The target is the FAD-binding PCMH-type domain of UDP-N-acetylenolpyruvoylglucosamine reductase from Streptomyces coelicolor: LGGPATRLLTATTDAEVIAAVREADDTGTPLLLIGGGSNLVIGDKGFDGTALHIATRGFRLDGTTLELAAGEIWTDAVARTVEAGLAGVECLAGIPGSAGATPIQNVGAYGQEVSATITEVTAYDRRSGETVALSNADCAFSYRHSRFKAEPERYVVLRVRFELENA

The starting design is an 86-residue minibinder: NRLSEDEFRKIFIENRELKIKNDEKSFKKASQKFIDLFKKFVGSDDIYVLFLEEGDAKFIYIGDEDGRYIFFSFKDGIFKLEDSDL

Predicted starting complex, target first:
Amino acid sequence: LGGPATRLLTATTDAEVIAAVREADDTGTPLLLIGGGSNLVIGDKGFDGTALHIATRGFRLDGTTLELAAGEIWTDAVARTVEAGLAGVECLAGIPGSAGATPIQNVGAYGQEVSATITEVTAYDRRSGETVALSNADCAFSYRHSRFKAEPERYVVLRVRFELENA
Amino acid sequence: NRLSEDEFRKIFIENRELKIKNDEKSFKKASQKFIDLFKKFVGSDDIYVLFLEEGDAKFIYIGDEDGRYIFFSFKDGIFKLEDSDL
């Protein structure tokens, strides 16, 4: 059952992410975010628009402060924090996906969830056209829920900052 | 019949990269396995499946109304998990 053609774009920098999102918004092109965002339901006749895979990279660890680009592979990032002797996300090592996806559903397992350590999410706000910094409180986390899920198609996660602990 | 989040995540981690025959039939067969598993995970047949291409690589996106999804690539006989939000 074939729908209209869907174009896949892979973005490896924040600038590429923002440019692709802006182009889709400016042209009225339907946009499916793979990583870093929450989407509304795609219609029954398939999807005629742009699929954007957010594959940005950036791992920054300064003491106990961790900052991850949205496209960072989560299991790899967790492994690196454990190797550095840090605690706070080690129980989430088995969660597949990207760092930018973790705040969307407030990913959790085994007594840990990302909301316990996230201090800030940097996101492109499609409503204002600006990049914004959302505090932990701004993200309105609850069980498997966040502002990003509550306001679908508004935010595109670019970076996530965590405060971890020495193990 | 529904898979728990932990069971589903374990299956994906254990199968995040598969070496299969490099042809369209094998790609579709592997894809169908994960379509079926995703339906069990979400507990519904109301899912979205998109087949995508970029260059010589093929991809499949499988998602639901709640924004959960899995995303695989297929290139040179390697069927590989690229991203997910579960």
């Amino acid at each position: 059952l074939g729908g209209p053609a869907t174009r896949l774009l892979t973005a490896t920098t924040d600038a590429e992410v923002i440019a692709a999102v802006r182009e889709a918004d400016d042209t009225g092109t339907p946009l499916l975010l793979i990583g870093g965002g929450s989407n509304l339901v795609i219609g029954d006749k398939g999807f005629d628009g742009t699929a954007l895979h957010i594959a940005t990279r950036g791992f920054r660890l300064d003491g106990t402060t961790l900052e991850l680009a949205a496209g960072e592979i989560w299991t790899d990032a967790v492994a690196r924090t454990v190797e550095a002797g840090l605690a706070g996300v080690e129980c989430l090592a088995g969660i597949p996906g990207s760092a930018g996806a973790t705040p969307i559903q407030n990913v959790g397992a085994y007594g840990q969830e990302v909301s316990a350590t996230i201090t800030e999410v940097t996101a492109y706000d499609r409503r204002s056209g600006e990049t914004v910094a959302l505090s932990n409180a701004d993200c309105a986390f609850s069980y498997r829920h966040s502002r990003f899920k509550a306001e679908p198609e508004r935010y595109v996660v670019l970076r996530v900052r965590f405060e971890l602990e020495n193990a | 019949n529904r898979l728990s989040e932990d069971e589903f995540r374990k299956i994906f981690i254990e199968n995040r990269e598969l070496k299969i025959k490099n042809d369209e039939k094998s790609f579709k067969k592997a894809s169908q396995k994960f379509i079926d598993l995703f339906k069990k995970f979400v507990g519904s047949d109301d899912i979205y499946v998109l087949f995508l291409e970029e260059g010589d690589a093929k991809f499949i996106y499988i998602g639901d109304e709640d924004g959960r999804y899995i995303f695989f690539s297929f290139k040179d006989g390697i069927f590989k998990l690229e991203d997910s939000d579960l």

The site on the target includes a hydrophobic patch around Leu8, Leu32, Ile34 and Phe47, which faces the binder's strands. The target's loop from Gly94 to Ser98 meets the binder's first helix and last strand, and that helix also reaches target Tyr110 and Arg144.

All structures and binding outcomes here are computed, not measured. Each design is made from, and compared with, the best one so far, called the reference.

What does Leu50Thr do? In the starting design, this leucine on the binder's second strand rests against target Phe47.

Prediction: Computed binding is about unchanged, and the leucine stays. Threonine only grazes target Thr6 and Phe47, while binder Phe51 and Tyr61 pick up contacts elsewhere, which may offset the loss.

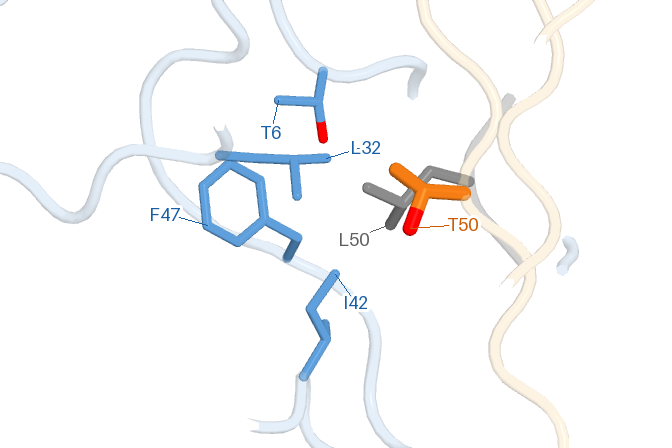
Leu50Thr, with the old side chain in gray, the new one in orange, and target Thr6, Leu32, Ile42 and Phe47 in blue. Only one of the repeated predictions is pictured each time, with dashes for its possible hydrogen bonds; the text follows the consensus of the predictions, so the two can differ.

How does Arg16Lys compare? The arginine sits in a binder loop and hydrogen-bonds to target Thr75.

Prediction: This is a similar predicted binder, and it is not kept. Lysine preserves the positive charge but finds no lasting partner, suggesting that the bond to Thr75 contributes little.

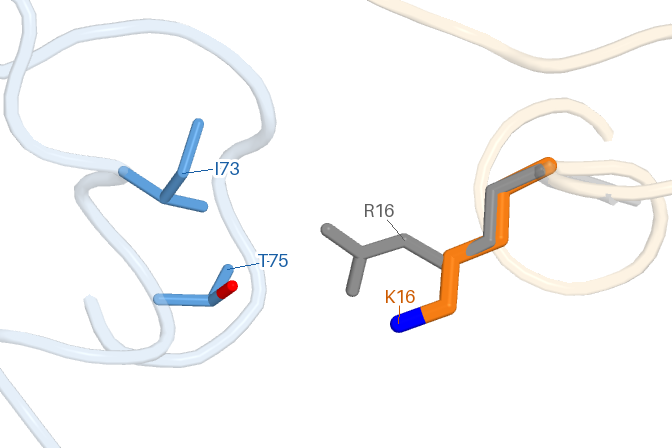
Arg16Lys beside target Ile73 and Thr75.

What happens with Tyr61Ile? From the binder's third strand, the tyrosine lies against target Leu32 and Ile34.

Prediction: Computed binding goes down, so the tyrosine stays. Isoleucine touches the same residues, and the contacts alone do not explain the drop. A short side chain that branches near the backbone may cover this surface less well than a ring.

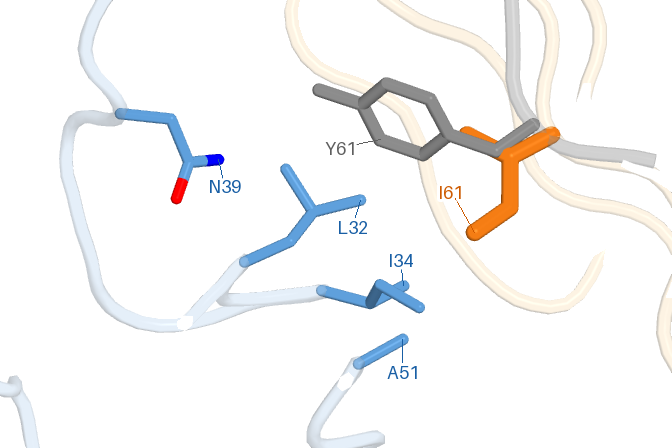
Tyr61Ile with target Leu32, Ile34, Asn39 and Ala51.

What about Glu54Met, on the binder's second strand? The glutamate leans on target Leu8 and hydrogen-bonds to Thr10.

Prediction: The design is a poorer predicted binder and is set aside. Methionine still meets Leu8, but the bond to Thr10 is gone. This edge of the hydrophobic patch seems to suit a polar partner.

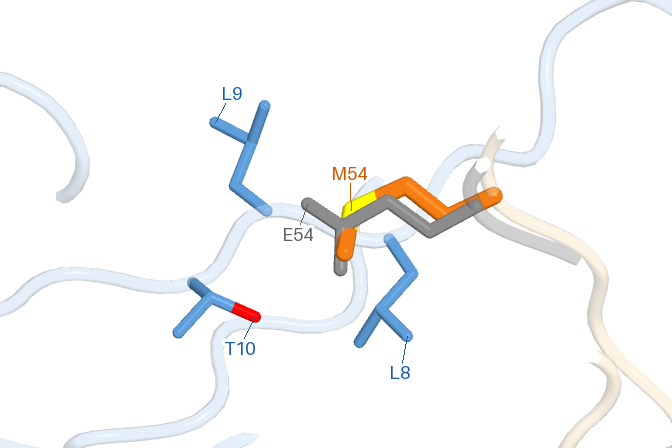
Glu54Met beside target Leu8, Leu9 and Thr10.

How do Glu5Tyr and Tyr61Met fare together? Glu5, in the binder's first helix, forms a salt bridge with target Arg144, while Tyr61 covers target Leu32 and Ile34.

Prediction: Computed binding holds about level, and neither substitution is kept. Tyr5 trades the salt bridge for contact with target Ile95, and Met61 retains the ring's partners. Flexible methionine may fit better than isoleucine does, although the substitutions could also be offsetting each other.

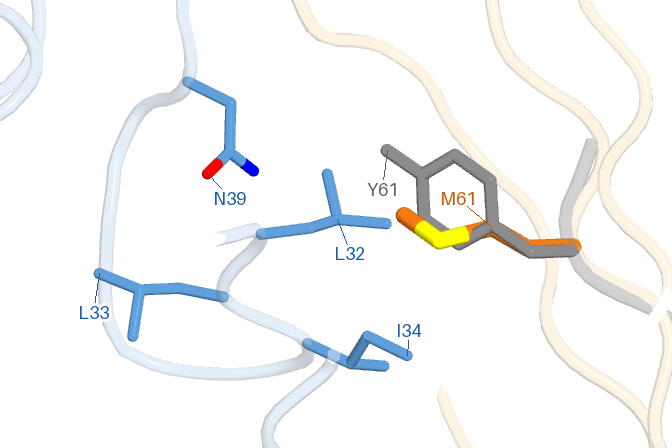
Tyr61Met with target Leu32, Leu33, Ile34 and Asn39.

What is the effect of Asp6Trp? This aspartate in the binder's first helix sits against target Tyr110.

Prediction: Computed binding scarcely moves, and the reference stands. Tryptophan meets the same tyrosine and gains no other partner, so much of its large ring probably goes unused.

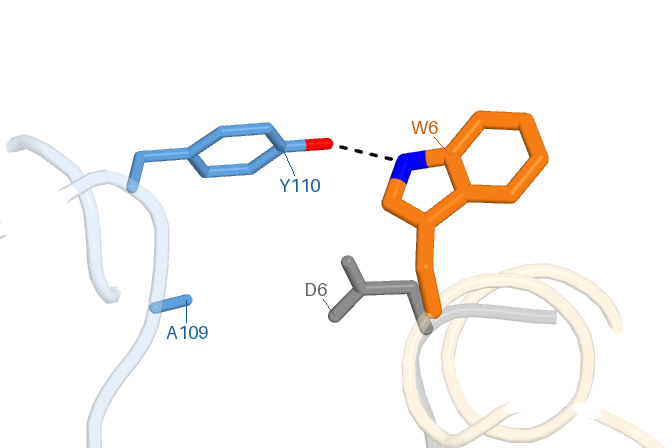
Asp6Trp beside target Ala109 and Tyr110.

What comes of pairing Phe71Leu with Asp83Thr? Phe71, on the binder's fourth strand, contacts target Leu8, Ile34 and His53. Asp83, on the fifth, hydrogen-bonds to the backbone and side chain of target Ser98.

Prediction: The pair gives a comparable predicted binder and is not carried forward. Leu71 retains Ile34 and His53 but loses Leu8, and Thr83 only brushes Ser98 and its surroundings. Added contact between binder Glu54 and target Leu9 and Thr10 may compensate.

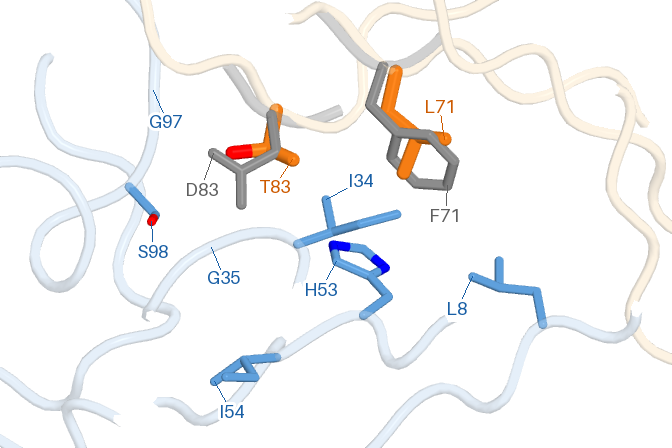
Phe71Leu and Asp83Thr among target Leu8, Ile34, His53, Gly97 and Ser98.

How does the design respond to Phe59Ile? The phenylalanine, on the binder's third strand, rests on target Leu8.

Prediction: Computed binding goes down sharply, and the phenylalanine stays. No reliable bound arrangement emerges, so there are no new contacts to interpret. The flat ring may provide a fit against Leu8, or support within the binder, that isoleucine cannot.

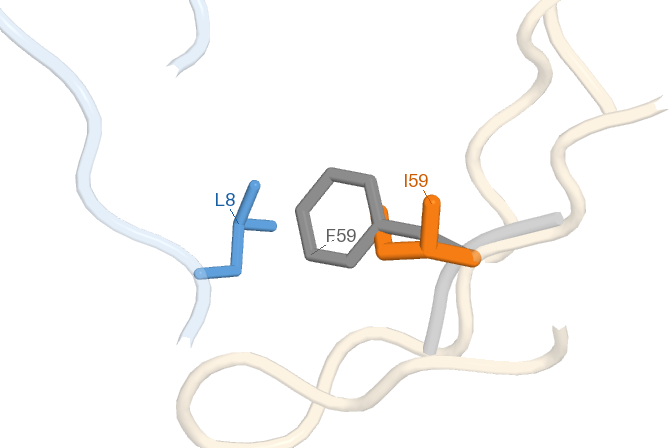
Phe59Ile with target Leu8.

What does Asp85Met change? The aspartate, on the binder's fifth strand, touches Ala101 in a target helix.

Prediction: Computed binding goes up, and this design becomes the reference. Methionine keeps Ala101 and extends to target Ile104 and Gln105, while binder Glu54 adds contact with target Leu9 and Thr10. A long, uncharged side chain probably suits this partly nonpolar surface better than a short carboxylate, which is costly to remove from water.

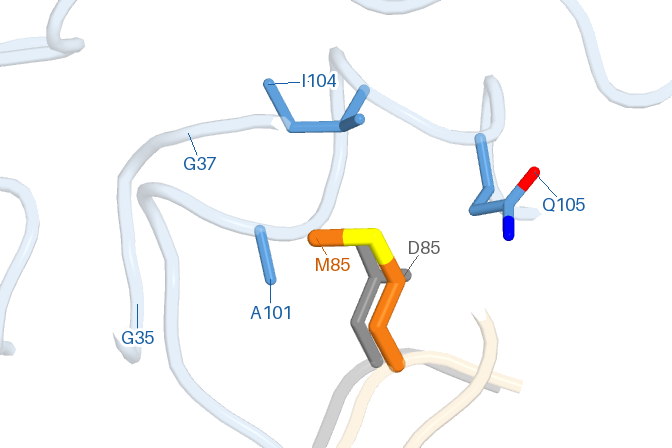
Asp85Met with target Ala101, Ile104 and Gln105.

With Met85 in place, what does Ile13Leu do? The isoleucine, in the binder's first helix, lies against target Gly94.

Prediction: Computed binding stays much the same, and isoleucine is retained. Leucine meets the same glycine, suggesting that either branching pattern can cover this stretch of backbone.

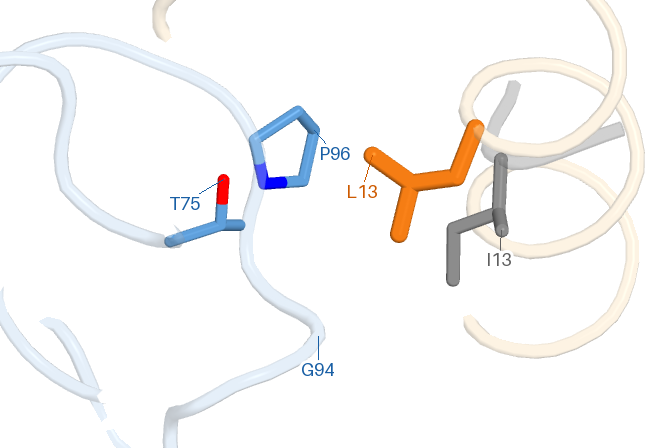
Ile13Leu near target Thr75, Gly94 and Pro96.

How does Asp83His fare? In the reference, the binder's aspartate nestles against target Ser98 and hydrogen-bonds to its backbone and hydroxyl.

Prediction: This is a far poorer predicted binder, so Asp83 stays. Histidine contacts target Ile34, Gly35 and His53, and hydrogen-bonds to His53, Ser98 and the backbone of Ile54. These added contacts do not explain the fall. Since the smaller threonine is tolerated alongside Phe71Leu, the trouble may be crowding by the ring more than loss of charge.

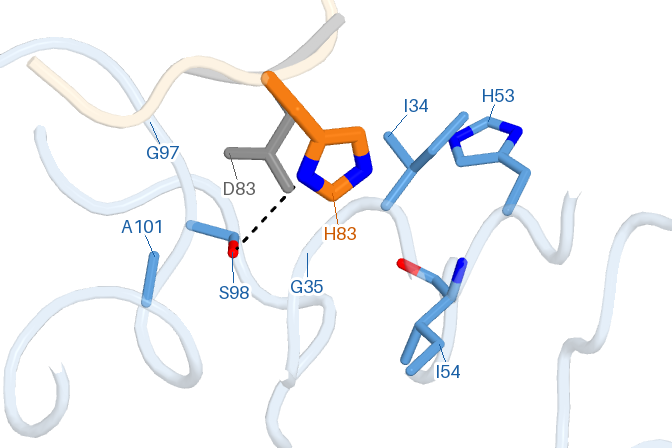
Asp83His among target Ile34, Gly35, His53, Ile54 and Ser98.

What does Phe71Leu do without Asp83Thr? The binder's ring still spans target Leu8, Ile34 and His53.

Prediction: Computed binding is essentially level, and the reference is unchanged. Leucine again gives up only Leu8, while binder Asp83 gains a hydrogen bond to target His53. A medium-sized hydrophobic side chain appears sufficient here.

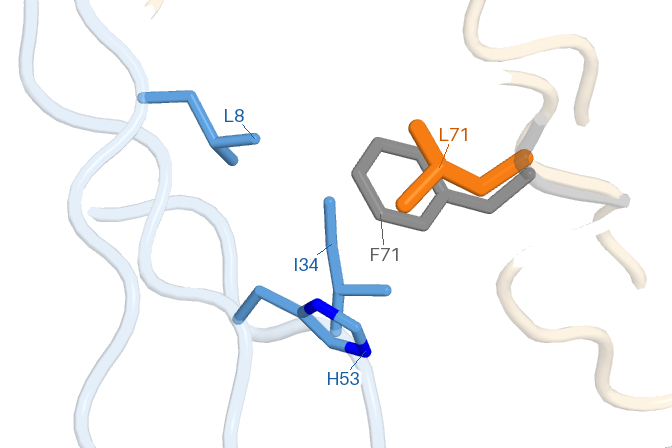
Phe71Leu with target Leu8, Ile34 and His53.

What follows from Tyr61Phe? This removes the hydroxyl from the binder ring that covers target Leu32 and Ile34.

Prediction: The result is about as good a predicted binder, and it is not adopted. Phenylalanine holds those contacts and also reaches target Ile42. Taken with the isoleucine and methionine designs, this suggests that reach and shape matter more than the hydroxyl.

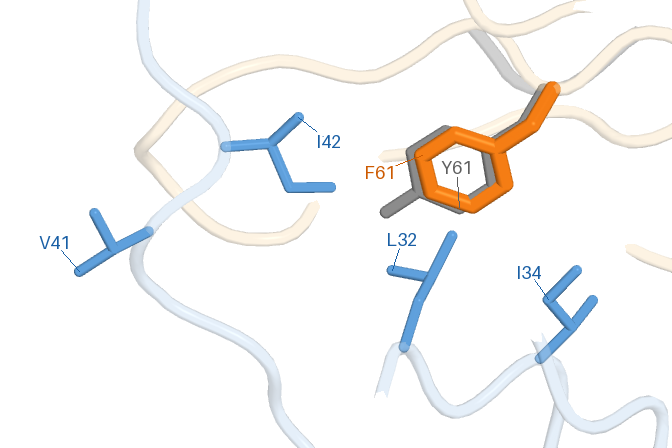
Tyr61Phe with target Leu32, Ile34, Val41 and Ile42.

What about Phe59Val? A small, branched side chain replaces the binder ring that sits on target Leu8.

Prediction: Computed binding goes down, and Phe59 remains. Valine still touches Leu8, but the binder's second strand loses contacts, including a backbone hydrogen bond from Glu53 to target Leu8. The ring may help seat that strand, though the contacts do not show why isoleucine fares worse than valine.

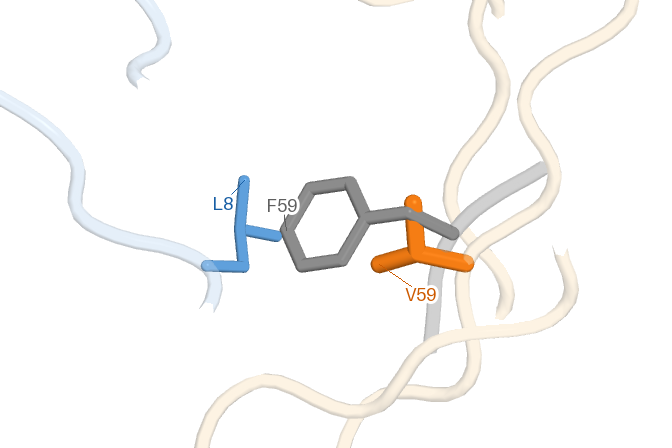
Phe59Val with target Leu8.

How do Tyr48Leu and Ser84Ala perform together? Tyr48, on the binder's second strand, lies against target Val41 and Ile42. Ser84, on the fifth, hydrogen-bonds to the backbone of target Pro96.

Prediction: The design is a better predicted binder, and both substitutions join Met85 in the reference. Leu48 settles against target Gly46 and Phe47, and Ala84 rests on Pro96. Closer nonpolar packing may outweigh losses elsewhere, including the backbone bond between binder Glu53 and target Leu8. Neither substitution can be credited alone.

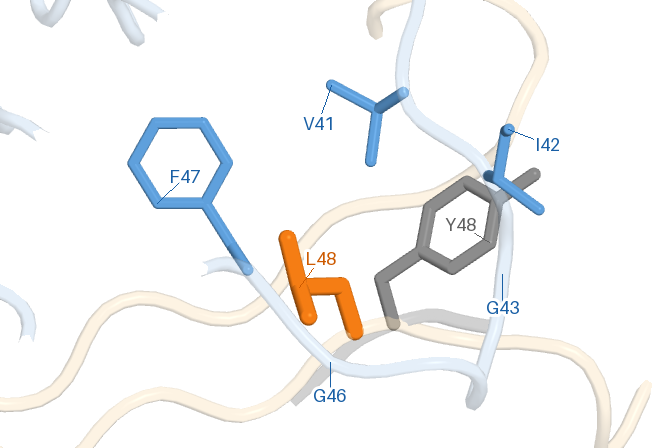
Tyr48Leu among target Val41, Ile42, Gly46 and Phe47.

What happens with Phe12Leu? This phenylalanine in the binder's first helix makes no consistent contact with the target.

Prediction: Computed binding goes up, making this the new reference. Leucine reaches target Pro96, as does binder Ile13 now, and binder Arg9 adds contact with target Gly94. The smaller side chain may let the helix sit more snugly against the loop.

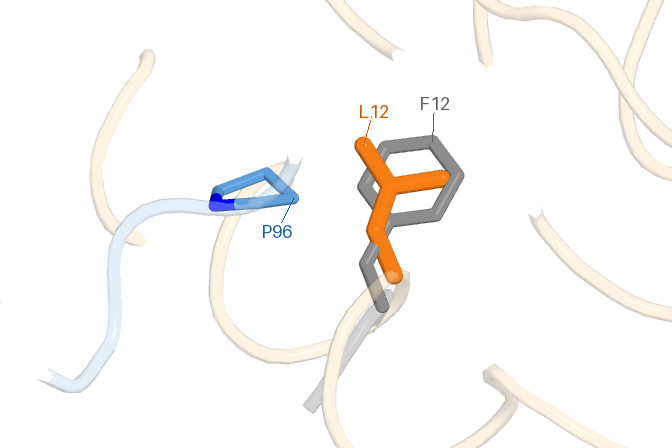
Phe12Leu beside target Pro96.

What do Leu12Ile and Phe71Gly do in combination? Binder Leu12 touches target Pro96, and binder Phe71 covers target Leu8, Ile34 and His53.

Prediction: Computed binding goes down steeply, and both are discarded. Ile12 still meets Pro96, but Gly71 has no stable contact, the binder shifts, and its Tyr61 loses target Ile34. Glycine plausibly leaves a cavity and loosens the strand, although a cost from Ile12 cannot be excluded.

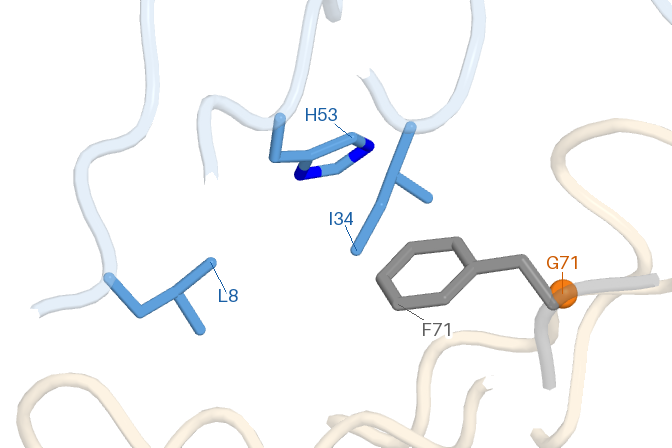
Phe71Gly with target Leu8, Ile34 and His53.

How does Arg9Ile with Ile13Met compare? In the binder's first helix, Arg9 lies along target Gly94, Ile95 and Pro96 and hydrogen-bonds to Tyr110, while Ile13 touches target Gly94 and Pro96.

Prediction: Computed binding is little changed, and the reference stands. Ile9 retains only Pro96, Met13 meets target Thr75 and Pro96, and binder Leu12 loses its contact with that proline. Methionine's reach may balance these losses.

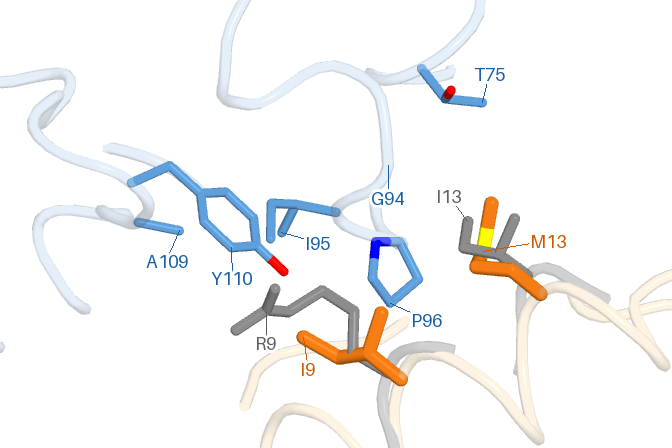
Arg9Ile and Ile13Met with target Thr75, Gly94, Ile95, Pro96 and Tyr110.

The best design overall carries Phe12Leu, Tyr48Leu, Ser84Ala and Asp85Met. It is a far better predicted binder than the start, with a confidently modelled interface.

Its sequence is: NRLSEDEFRKILIENRELKIKNDEKSFKKASQKFIDLFKKFVGSDDILVLFLEEGDAKFIYIGDEDGRYIFFSFKDGIFKLEDAML

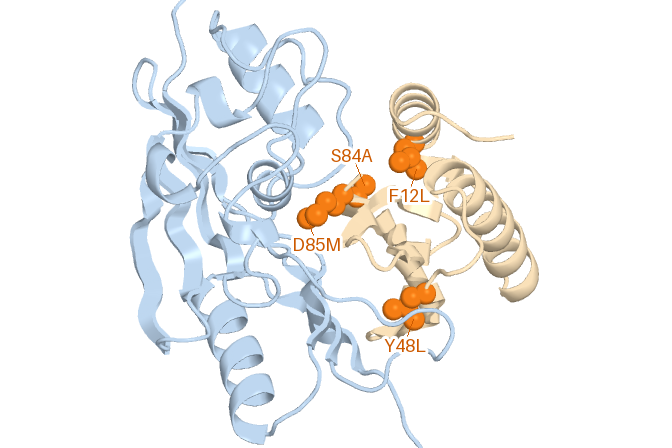
The final complex, with the target in pale blue, the binder in pale orange and the side chains that differ from the start as orange spheres.

Against this target, the predictions favor a hydrophobic sheet face over target Leu8, Leu32 and Ile34. On the binder, that means phenylalanine at 59, tyrosine or phenylalanine at 61, and phenylalanine or leucine at 71. Around this center they favor methionine at 85 for the target helix bearing Ile104, leucine at 12 for target Pro96, and leucine at 48 paired with alanine at 84.

They also favor keeping binder Glu54 as a polar partner for target Thr10, and a compact residue such as aspartate at 83 beside target Ser98. Binder positions 5, 6, 9, 13, 16 and 50 appear more forgiving, though 5 and 9 are changed only in paired designs. The choices to avoid are isoleucine or valine at 59, isoleucine at 61, methionine at 54, histidine at 83 and, probably, glycine at 71.